Design review of a minibinder against an Asp23/Gls24 family protein

The starting design was an 80-residue minibinder that laid two helices against its target, an Asp23/Gls24 family envelope stress response protein from Actinomycetes.

Starting design: SEEELERLKKEAQNKAAILMKGYNKLAKEAQEAMAKGPGVLSKKEIKEIAETLAQLVREYTFYENEIIRIEQELEEIAAQ

Target: MTITAASAVLIRERVLSVDGVADLHAGTFGEIATHLPGRRVNGVRVGRSGVEIHVVTYLDVDVAGVARNVRAAAVSAAPGAIGYTVVVEDVVARQDFRVAVADSGRGTFTETSQS

Here is the predicted structure of the unmutated complex.
């Protein structure tokens, strides 16, 4: 079953709703993304082994639990992939994250505005 | 073999547990320091701690993904 571009959008929405997830992560060089006409979904990559989801978590959470919940959210959003891989790329303090993204919190998940 | 897959799973679980224990200890210490107020940790110290935590969790997720792969292989064997 091929995961569609629309699936990446839903995956992003569901993953961002998981408690403890601060953001999706596009990789060190912006390489983790799904491309759509006129936009990209950072942190979701579809490959031969299925779907990869790369995230930033807060440091004051059960990171193992968050990773499991992110995987479950991706499965729920886009069932039928041959595999689901979750990578936690980074952790942030809640105070630092809130300060760093306060202005752009409503639309900052592009590769050009946040790390 | 099923026995080898179970051994590899246990090894990965042990490594993941060690990494998460180290992560939790450092994260708890950092949060306790930050809770004491601004200025207890410098911005540089906060950044260095976050980089260490990120490295630990990236290694942790490597082993968790290996465990998932092994569990899928074991499920396939059980389905035969």
């Amino acid at each position: 079953m091929t995961i569609t571009a629309a699936s990446a959008v839903l995956i992003r929405e569901r993953v961002l709703s998981v408690d403890g997830v601060a953001d999706l992560h596009a990789g060190t060089f912006g390489e983790i993304a799904t491309h759509l006409p006129g936009r990209r979904v950072n942190g979701v990559r579809v490959g031969r082994s299925g779907v990869e989801i790369h995230v930033v978590t807060y440091l004051d959470v059960d990171v193992a639990g968050v990773a499991r919940n992110v995987r479950a959210a991706a499965v729920s959003a886009a069932p039928g992939a041959i595999g689901y891989t979750v990578v936690v790329e980074d952790v942030v303090a809640r105070q630092d994250f809130r300060v760093a993204v306060a202005d752009s919190g409503r639309g900052t998940f592009t590769e050009t505005s946040q790390s | 073999s099923e026995e080898e897959l179970e051994r590899l799973k246990k090894e990965a679980q042990n490594k993941a547990a060690i990494l998460m224990k180290g992560y939790n200890k450092l994260a708890k210490e950092a949060q306790e320091a930050m809770a004491k107020g601004p200025g207890v940790l410098s911005k540089k110290e906060i950044k260095e701690i976050a980089e260490t935590l990120a490295q630990l969790v990236r290694e942790y997720t490597f082993y968790e993904n290996e465990i998932i792969r092994i569990e899928q292989e074991l499920e396939e064997i059980a389905a035969q």

From helix 1, Y23 rested on target V63 and V91, Q31 on L59 and D60, and M34 on A93. From helix 2, L53, A54, V57, Y60 and T61 covered a largely nonpolar patch, while R58 and N65 hydrogen-bonded to the target backbone at E89 and V86, respectively. All structures and binding effects here were computed, not observed.

1. The swap K28→G was predicted to bind more strongly than the starting design, and became the current lead. Neither residue at this helix 1 position held a steady target contact, and binder M34 lost its contact with target A93. The contacts did not explain the gain.

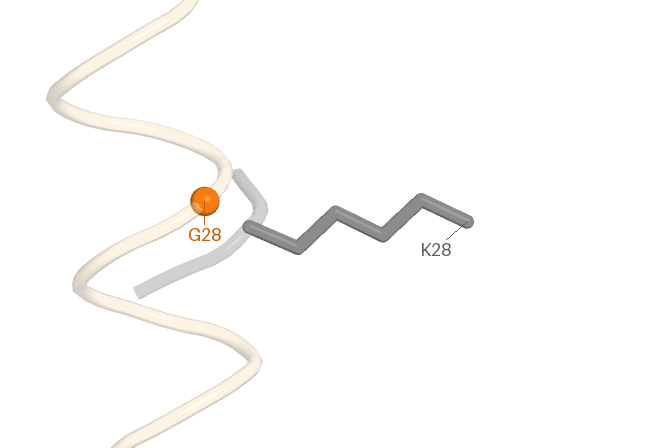
K28→G, with the old side chain gray and the new orange; target residues, blue elsewhere, were too distant to draw. The close-ups each come from a single predicted structure, whose polar contacts are dashed; only those that persist from model to model count as bonds in the text.

2. When the binder took on Y23→R and N65→D, the result was a large predicted loss of binding, with no reliable pose. In the current lead, Y23 touched target V63 and V91 and hydrogen-bonded to the L59 backbone, while N65 bonded to the V86 backbone. Either site may have tolerated charge poorly.

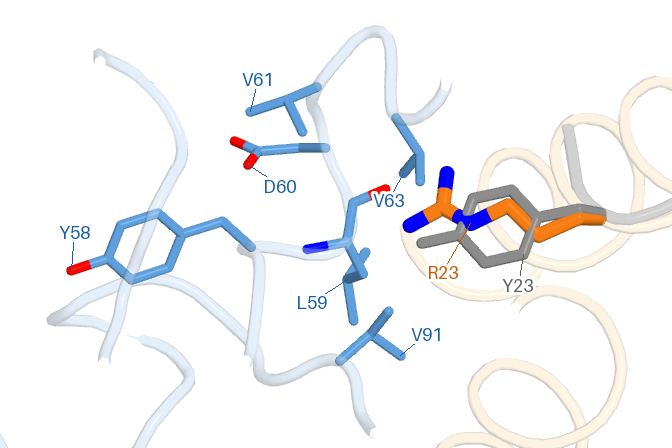
Y23→R, overlaid on the earlier pose, near target L59, V63 and V91.

3. Checked in silico, A35→S with V57→M looked like a major downgrade. The binder could not be placed with confidence. A35 had no steady contact, whereas V57 sat against target V63 and V88, so crowding by the longer methionine seemed the likelier cause.

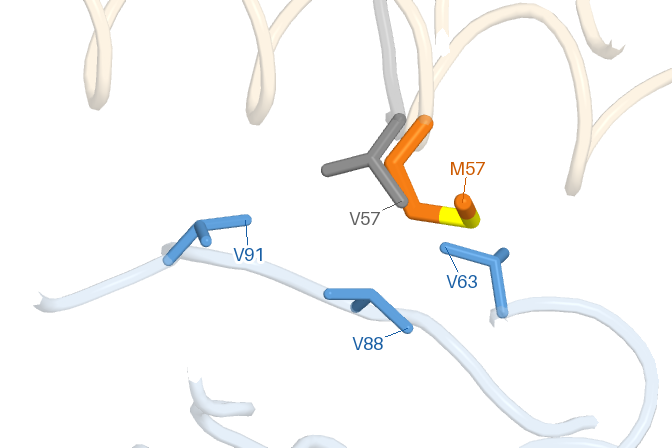
V57→M beside target V63, V88 and V91.

4. Predicted binding by the Y23→E variant trailed far behind the current lead's, and no dependable pose emerged. Glutamate probably could not replace the aromatic ring against target V63 and V91, or donate a hydrogen bond to the L59 backbone.

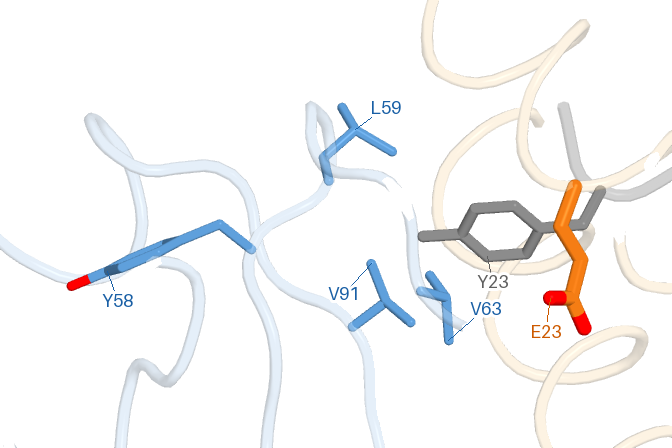
Y23→E with target Y58, L59, V63 and V91.

5. Together, Q31→E and M34→E sharply lowered computed affinity, leaving the pose uncertain. Q31 had lain against target L59 and D60, and M34 against target F97. Repulsion from D60 or the loss of a nonpolar partner for F97 could each have contributed.

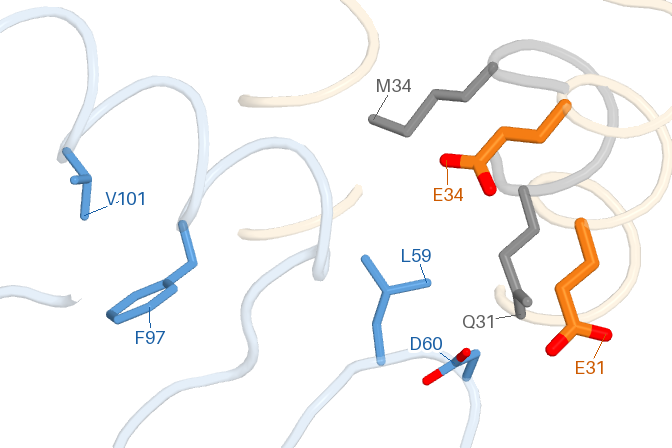
Q31→E and M34→E with target L59, D60, F97 and V101.

6. In the model, A50→D with V57→W rendered the binder far less sticky toward the target. No convincing pose remained. A50 had made no lasting contact, which suggested that tryptophan overfilled valine's place beside target V63 and V88, though the added charge was not ruled out.

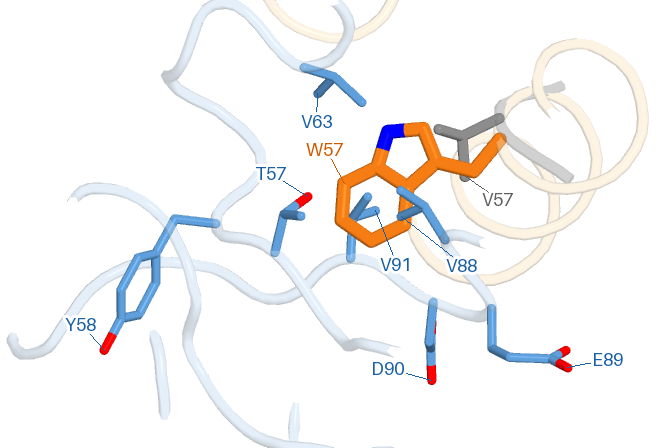
V57→W, overlaid on the earlier pose, near target V63, V88 and V91.

7. The variant carrying R58→L and N65→W was predicted to bind far more weakly than the current lead, and lacked a credible pose. The old polar residues had hydrogen-bonded to the target backbone at E89 and V86. Two hydrophobic replacements probably suited that exposed backbone poorly.

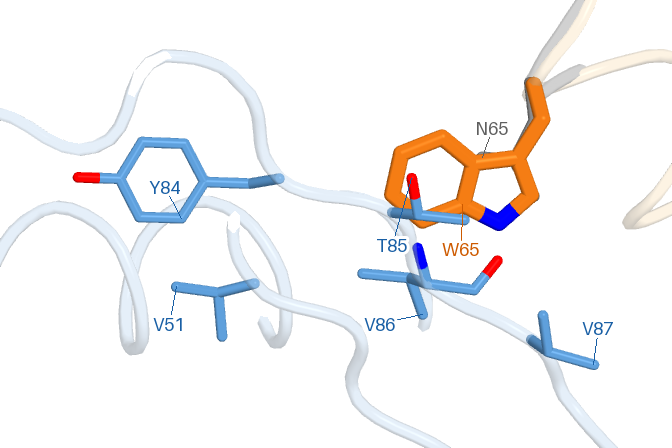
N65→W, overlaid on the earlier pose, near target Y84, T85, V86 and V87.

8. With I68→M, the result was a steep loss of modelled binding. I68 had leaned on target R71, and the variant could not be reliably positioned. A compact, branched side chain may have fitted there better than flexible methionine, although this contact hardly explained so large a drop.

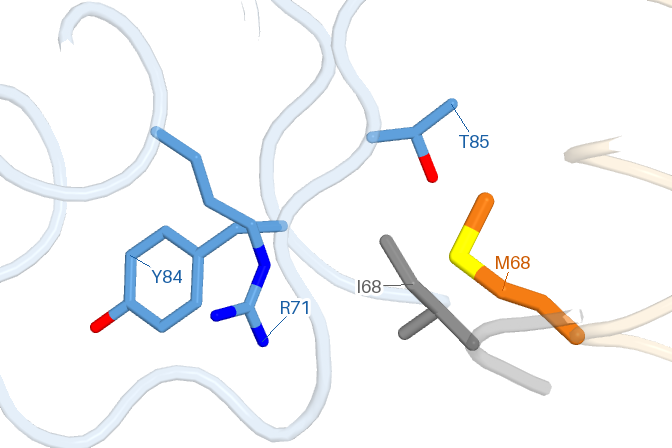
I68→M beside target R71, Y84 and T85.

9. In silico, L53→Y looked like a severe downgrade. Leucine had nestled against target L59 and V91; with tyrosine, the pose was unresolved. The larger ring and its hydroxyl probably fitted this nonpolar spot badly.

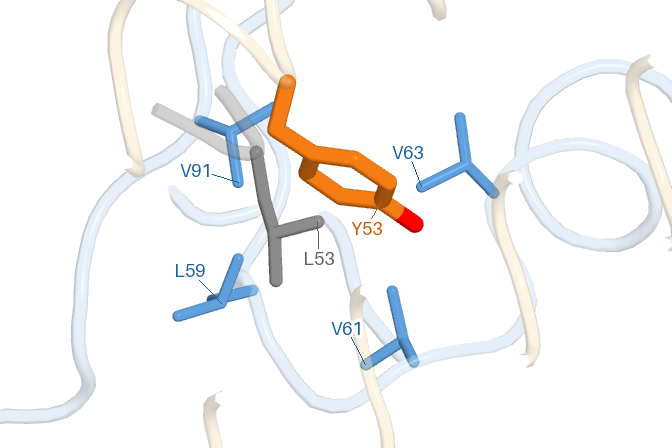
L53→Y among target L59, V61, V63 and V91.

10. Computed binding with A35→F and I46→R resembled that of the current lead, so neither swap was kept. Neither position engaged the target steadily before or after, which may be why added bulk and charge were tolerated.

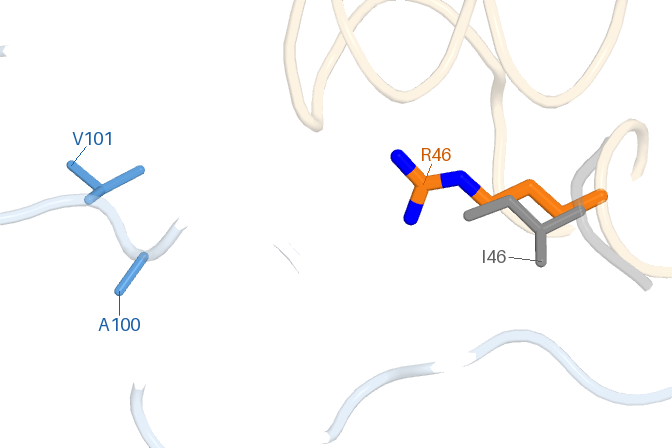
I46→R with target A100 and V101.

11. Pairing K43→E with V57→I greatly lowered predicted affinity and left no trustworthy pose. K43 had no stable target partner, while V57 touched target V63 and V88. Even one extra carbon may have crowded that site, but the charge reversal could also have mattered.

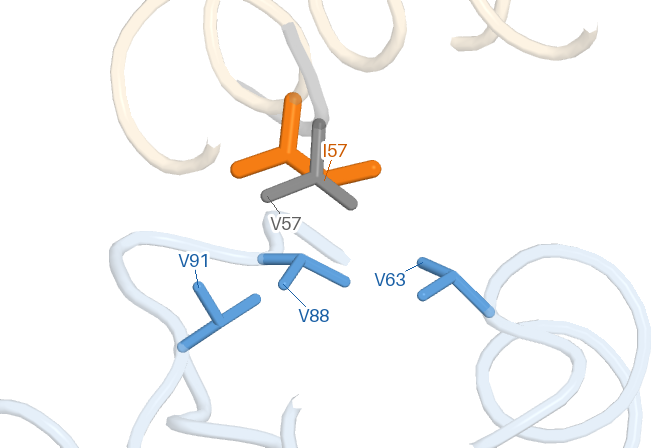
V57→I near target V63, V88 and V91.

12. As modelled, R58→I with I68→Q made the binder much less sticky, and its placement became doubtful. Isoleucine's side chain could not reproduce arginine's hydrogen bond to the target E89 backbone, and glutamine put a polar group where I68 had met target R71. Either could have been responsible.

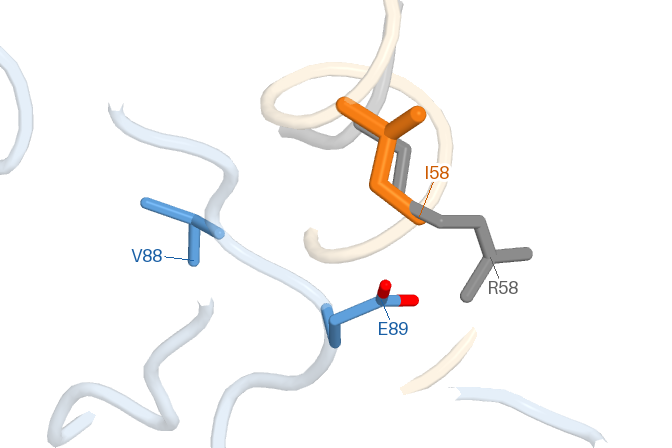
R58→I beside target V88 and E89.

13. The variant with V57→A and E64→D was predicted to bind far more strongly, and became the current lead. A57 kept valine's contact with target V88 but not V63. D64 formed a salt bridge with target R71, where E64 had had no steady partner. Binder M20 now reached target V63, T61 hydrogen-bonded to the V88 backbone, and R58 exchanged packing against E89 for a salt bridge. The shorter side chains plausibly let helix 2 seat better, though neither swap was tested alone.

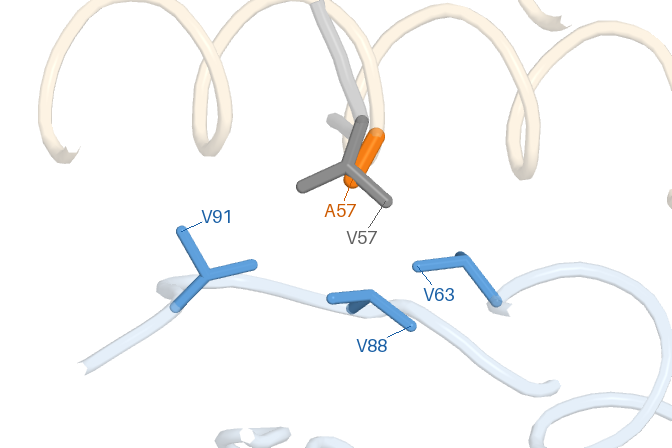
V57→A with target V63, V88 and V91.

14. When the binder took on A54→M and A57→M, predicted binding fell heavily and no clear pose survived. The alanines had faced target D90 and V88, respectively, where there was probably too little room for two long side chains.

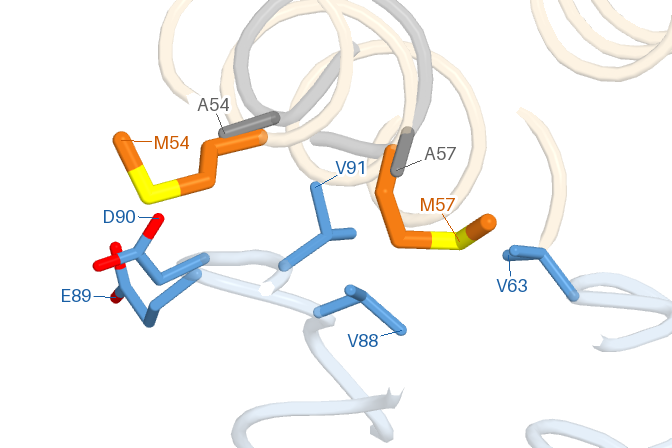
A54→M and A57→M, overlaid on the earlier pose, near target V63, V88, D90 and V91.

15. Checked alone in silico, A54→M looked like a large downgrade. Methionine spread from alanine's partner, target D90, onto E89 and V91, but the pose shifted. Binder M20 picked up target A64, while T61 lost both its packing and its backbone hydrogen bond at V88. The extra bulk apparently levered helix 2 off that strand.

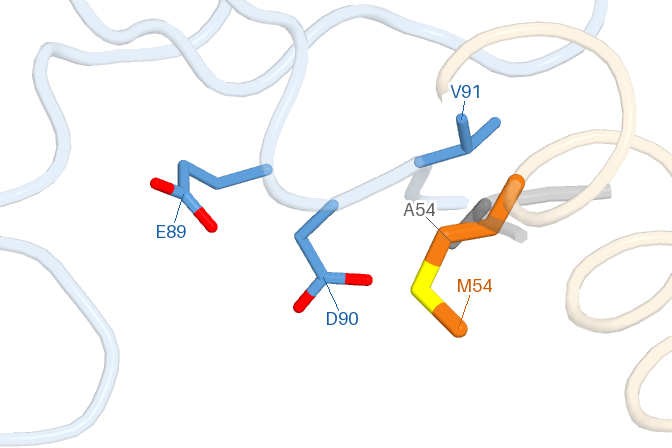
A54→M beside target E89, D90 and V91.

16. Predicted binding with L53→P and R58→V fell far short of the current lead's. P53 touched target L59 instead of V91. V58 touched target E89 without arginine's hydrogen bond or salt bridge. Binder M20 and A57 lost their contacts with V63 and V88, and M34 moved from target F97 to A93. Proline's tendency to disrupt helices may have compounded the polar losses.

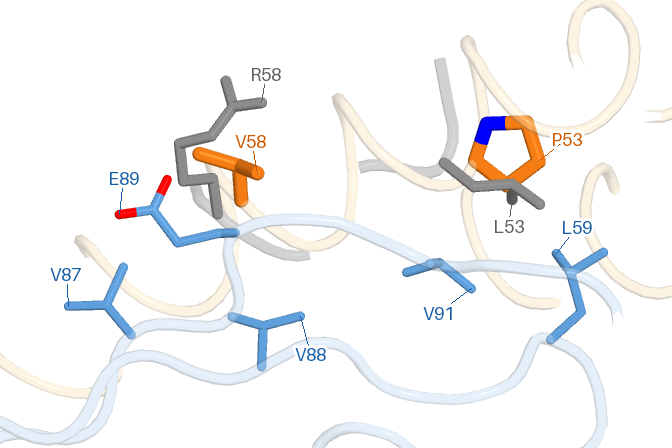
L53→P and R58→V with target L59, V88, E89 and V91.

17. Combining M20→L with A27→S raised computed affinity, and both swaps entered the current lead. L20 rested on target A64, where methionine had met V63. A27 had only grazed target L59, whereas S27 hydrogen-bonded to its backbone as binder Y23 gave up its own bond there. The small hydroxyl may have anchored that loop better, but its share could not be separated from leucine's.

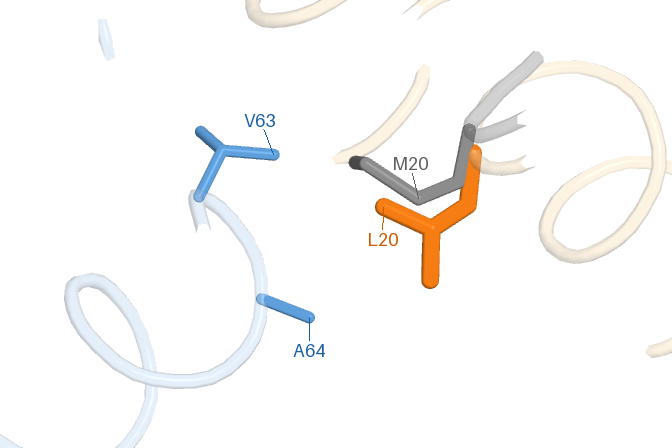
M20→L with target V63 and A64.

18. In the prediction, N65→H with I68→L left the binder far less sticky. L68 still touched target R71, and H65 still touched T85, but asparagine's hydrogen bonds to R71 and the V86 backbone disappeared. Their loss was a plausible cause, though the altered shape at binder position 68 may also have counted.

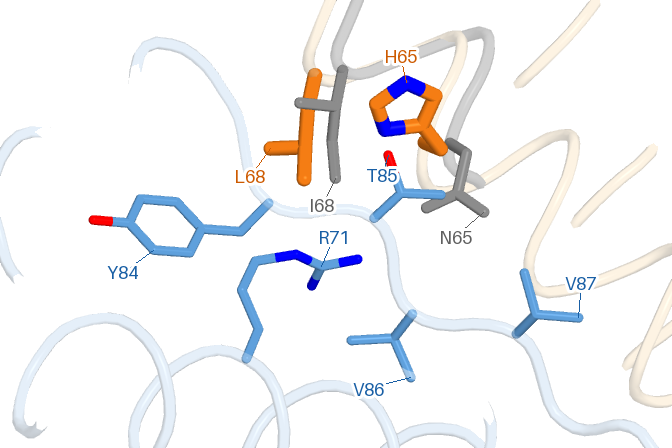
N65→H and I68→L near target R71, T85 and V86.

19. The variant with T61→M and N65→H was predicted to bind much more weakly than the current lead. M61 reached target A67 and V86 as well as V88, but lost threonine's bond to the V88 backbone. H65 kept the bond to the target V86 backbone but not to R71, and binder D64's salt bridge with R71 broke. Broader packing apparently did not repay the polar losses.

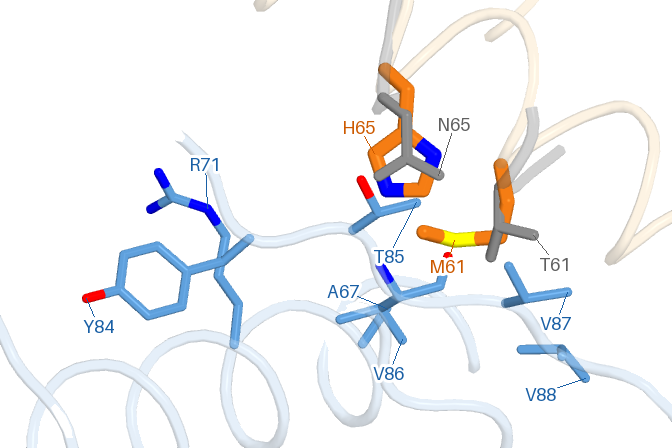
T61→M and N65→H among target A67, R71, V86 and V88.

The best design was variant 17, which carried M20→L, A27→S, K28→G, V57→A and E64→D. It was predicted to bind far better than the start, with a confidently modelled interface.

Final design: SEEELERLKKEAQNKAAILLKGYNKLSGEAQEAMAKGPGVLSKKEIKEIAETLAQLAREYTFYDNEIIRIEQELEEIAAQ

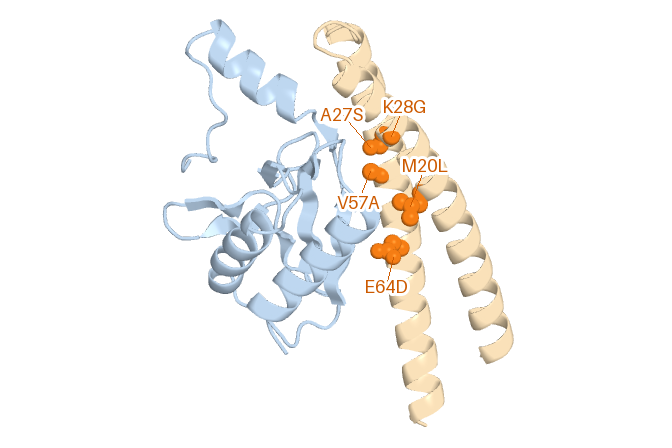
The final complex, with the target pale blue, the binder pale orange and side chains changed from the start as orange spheres.

The predictions favored a binder whose helix 2 lay close along the target's T85 to V91 stretch, with small alanines at binder positions 54 and 57. Polar residues held it there: R58, T61 and N65 hydrogen-bonded to the target backbone at E89, V88 and V86, while D64 and N65 engaged target R71. Around them, the favored design used leucine at 20 and 53, tyrosine at 23 and 60, and isoleucine at 68 for packing, with neutral, polar S27 and Q31 against target L59 and D60. Several of these preferences rested on paired swaps, Y60 was never varied, and the benefit of G28 remained unexplained.

The predictions disfavored extra bulk at binder positions 53, 54 and 57, charge at 23, acids at 31 and 34 together, and the replacements tried for I68. They also consistently disfavored variants that replaced the hydrogen-bonding residues at 58, 61 or 65, even when the new side chain touched more of the target.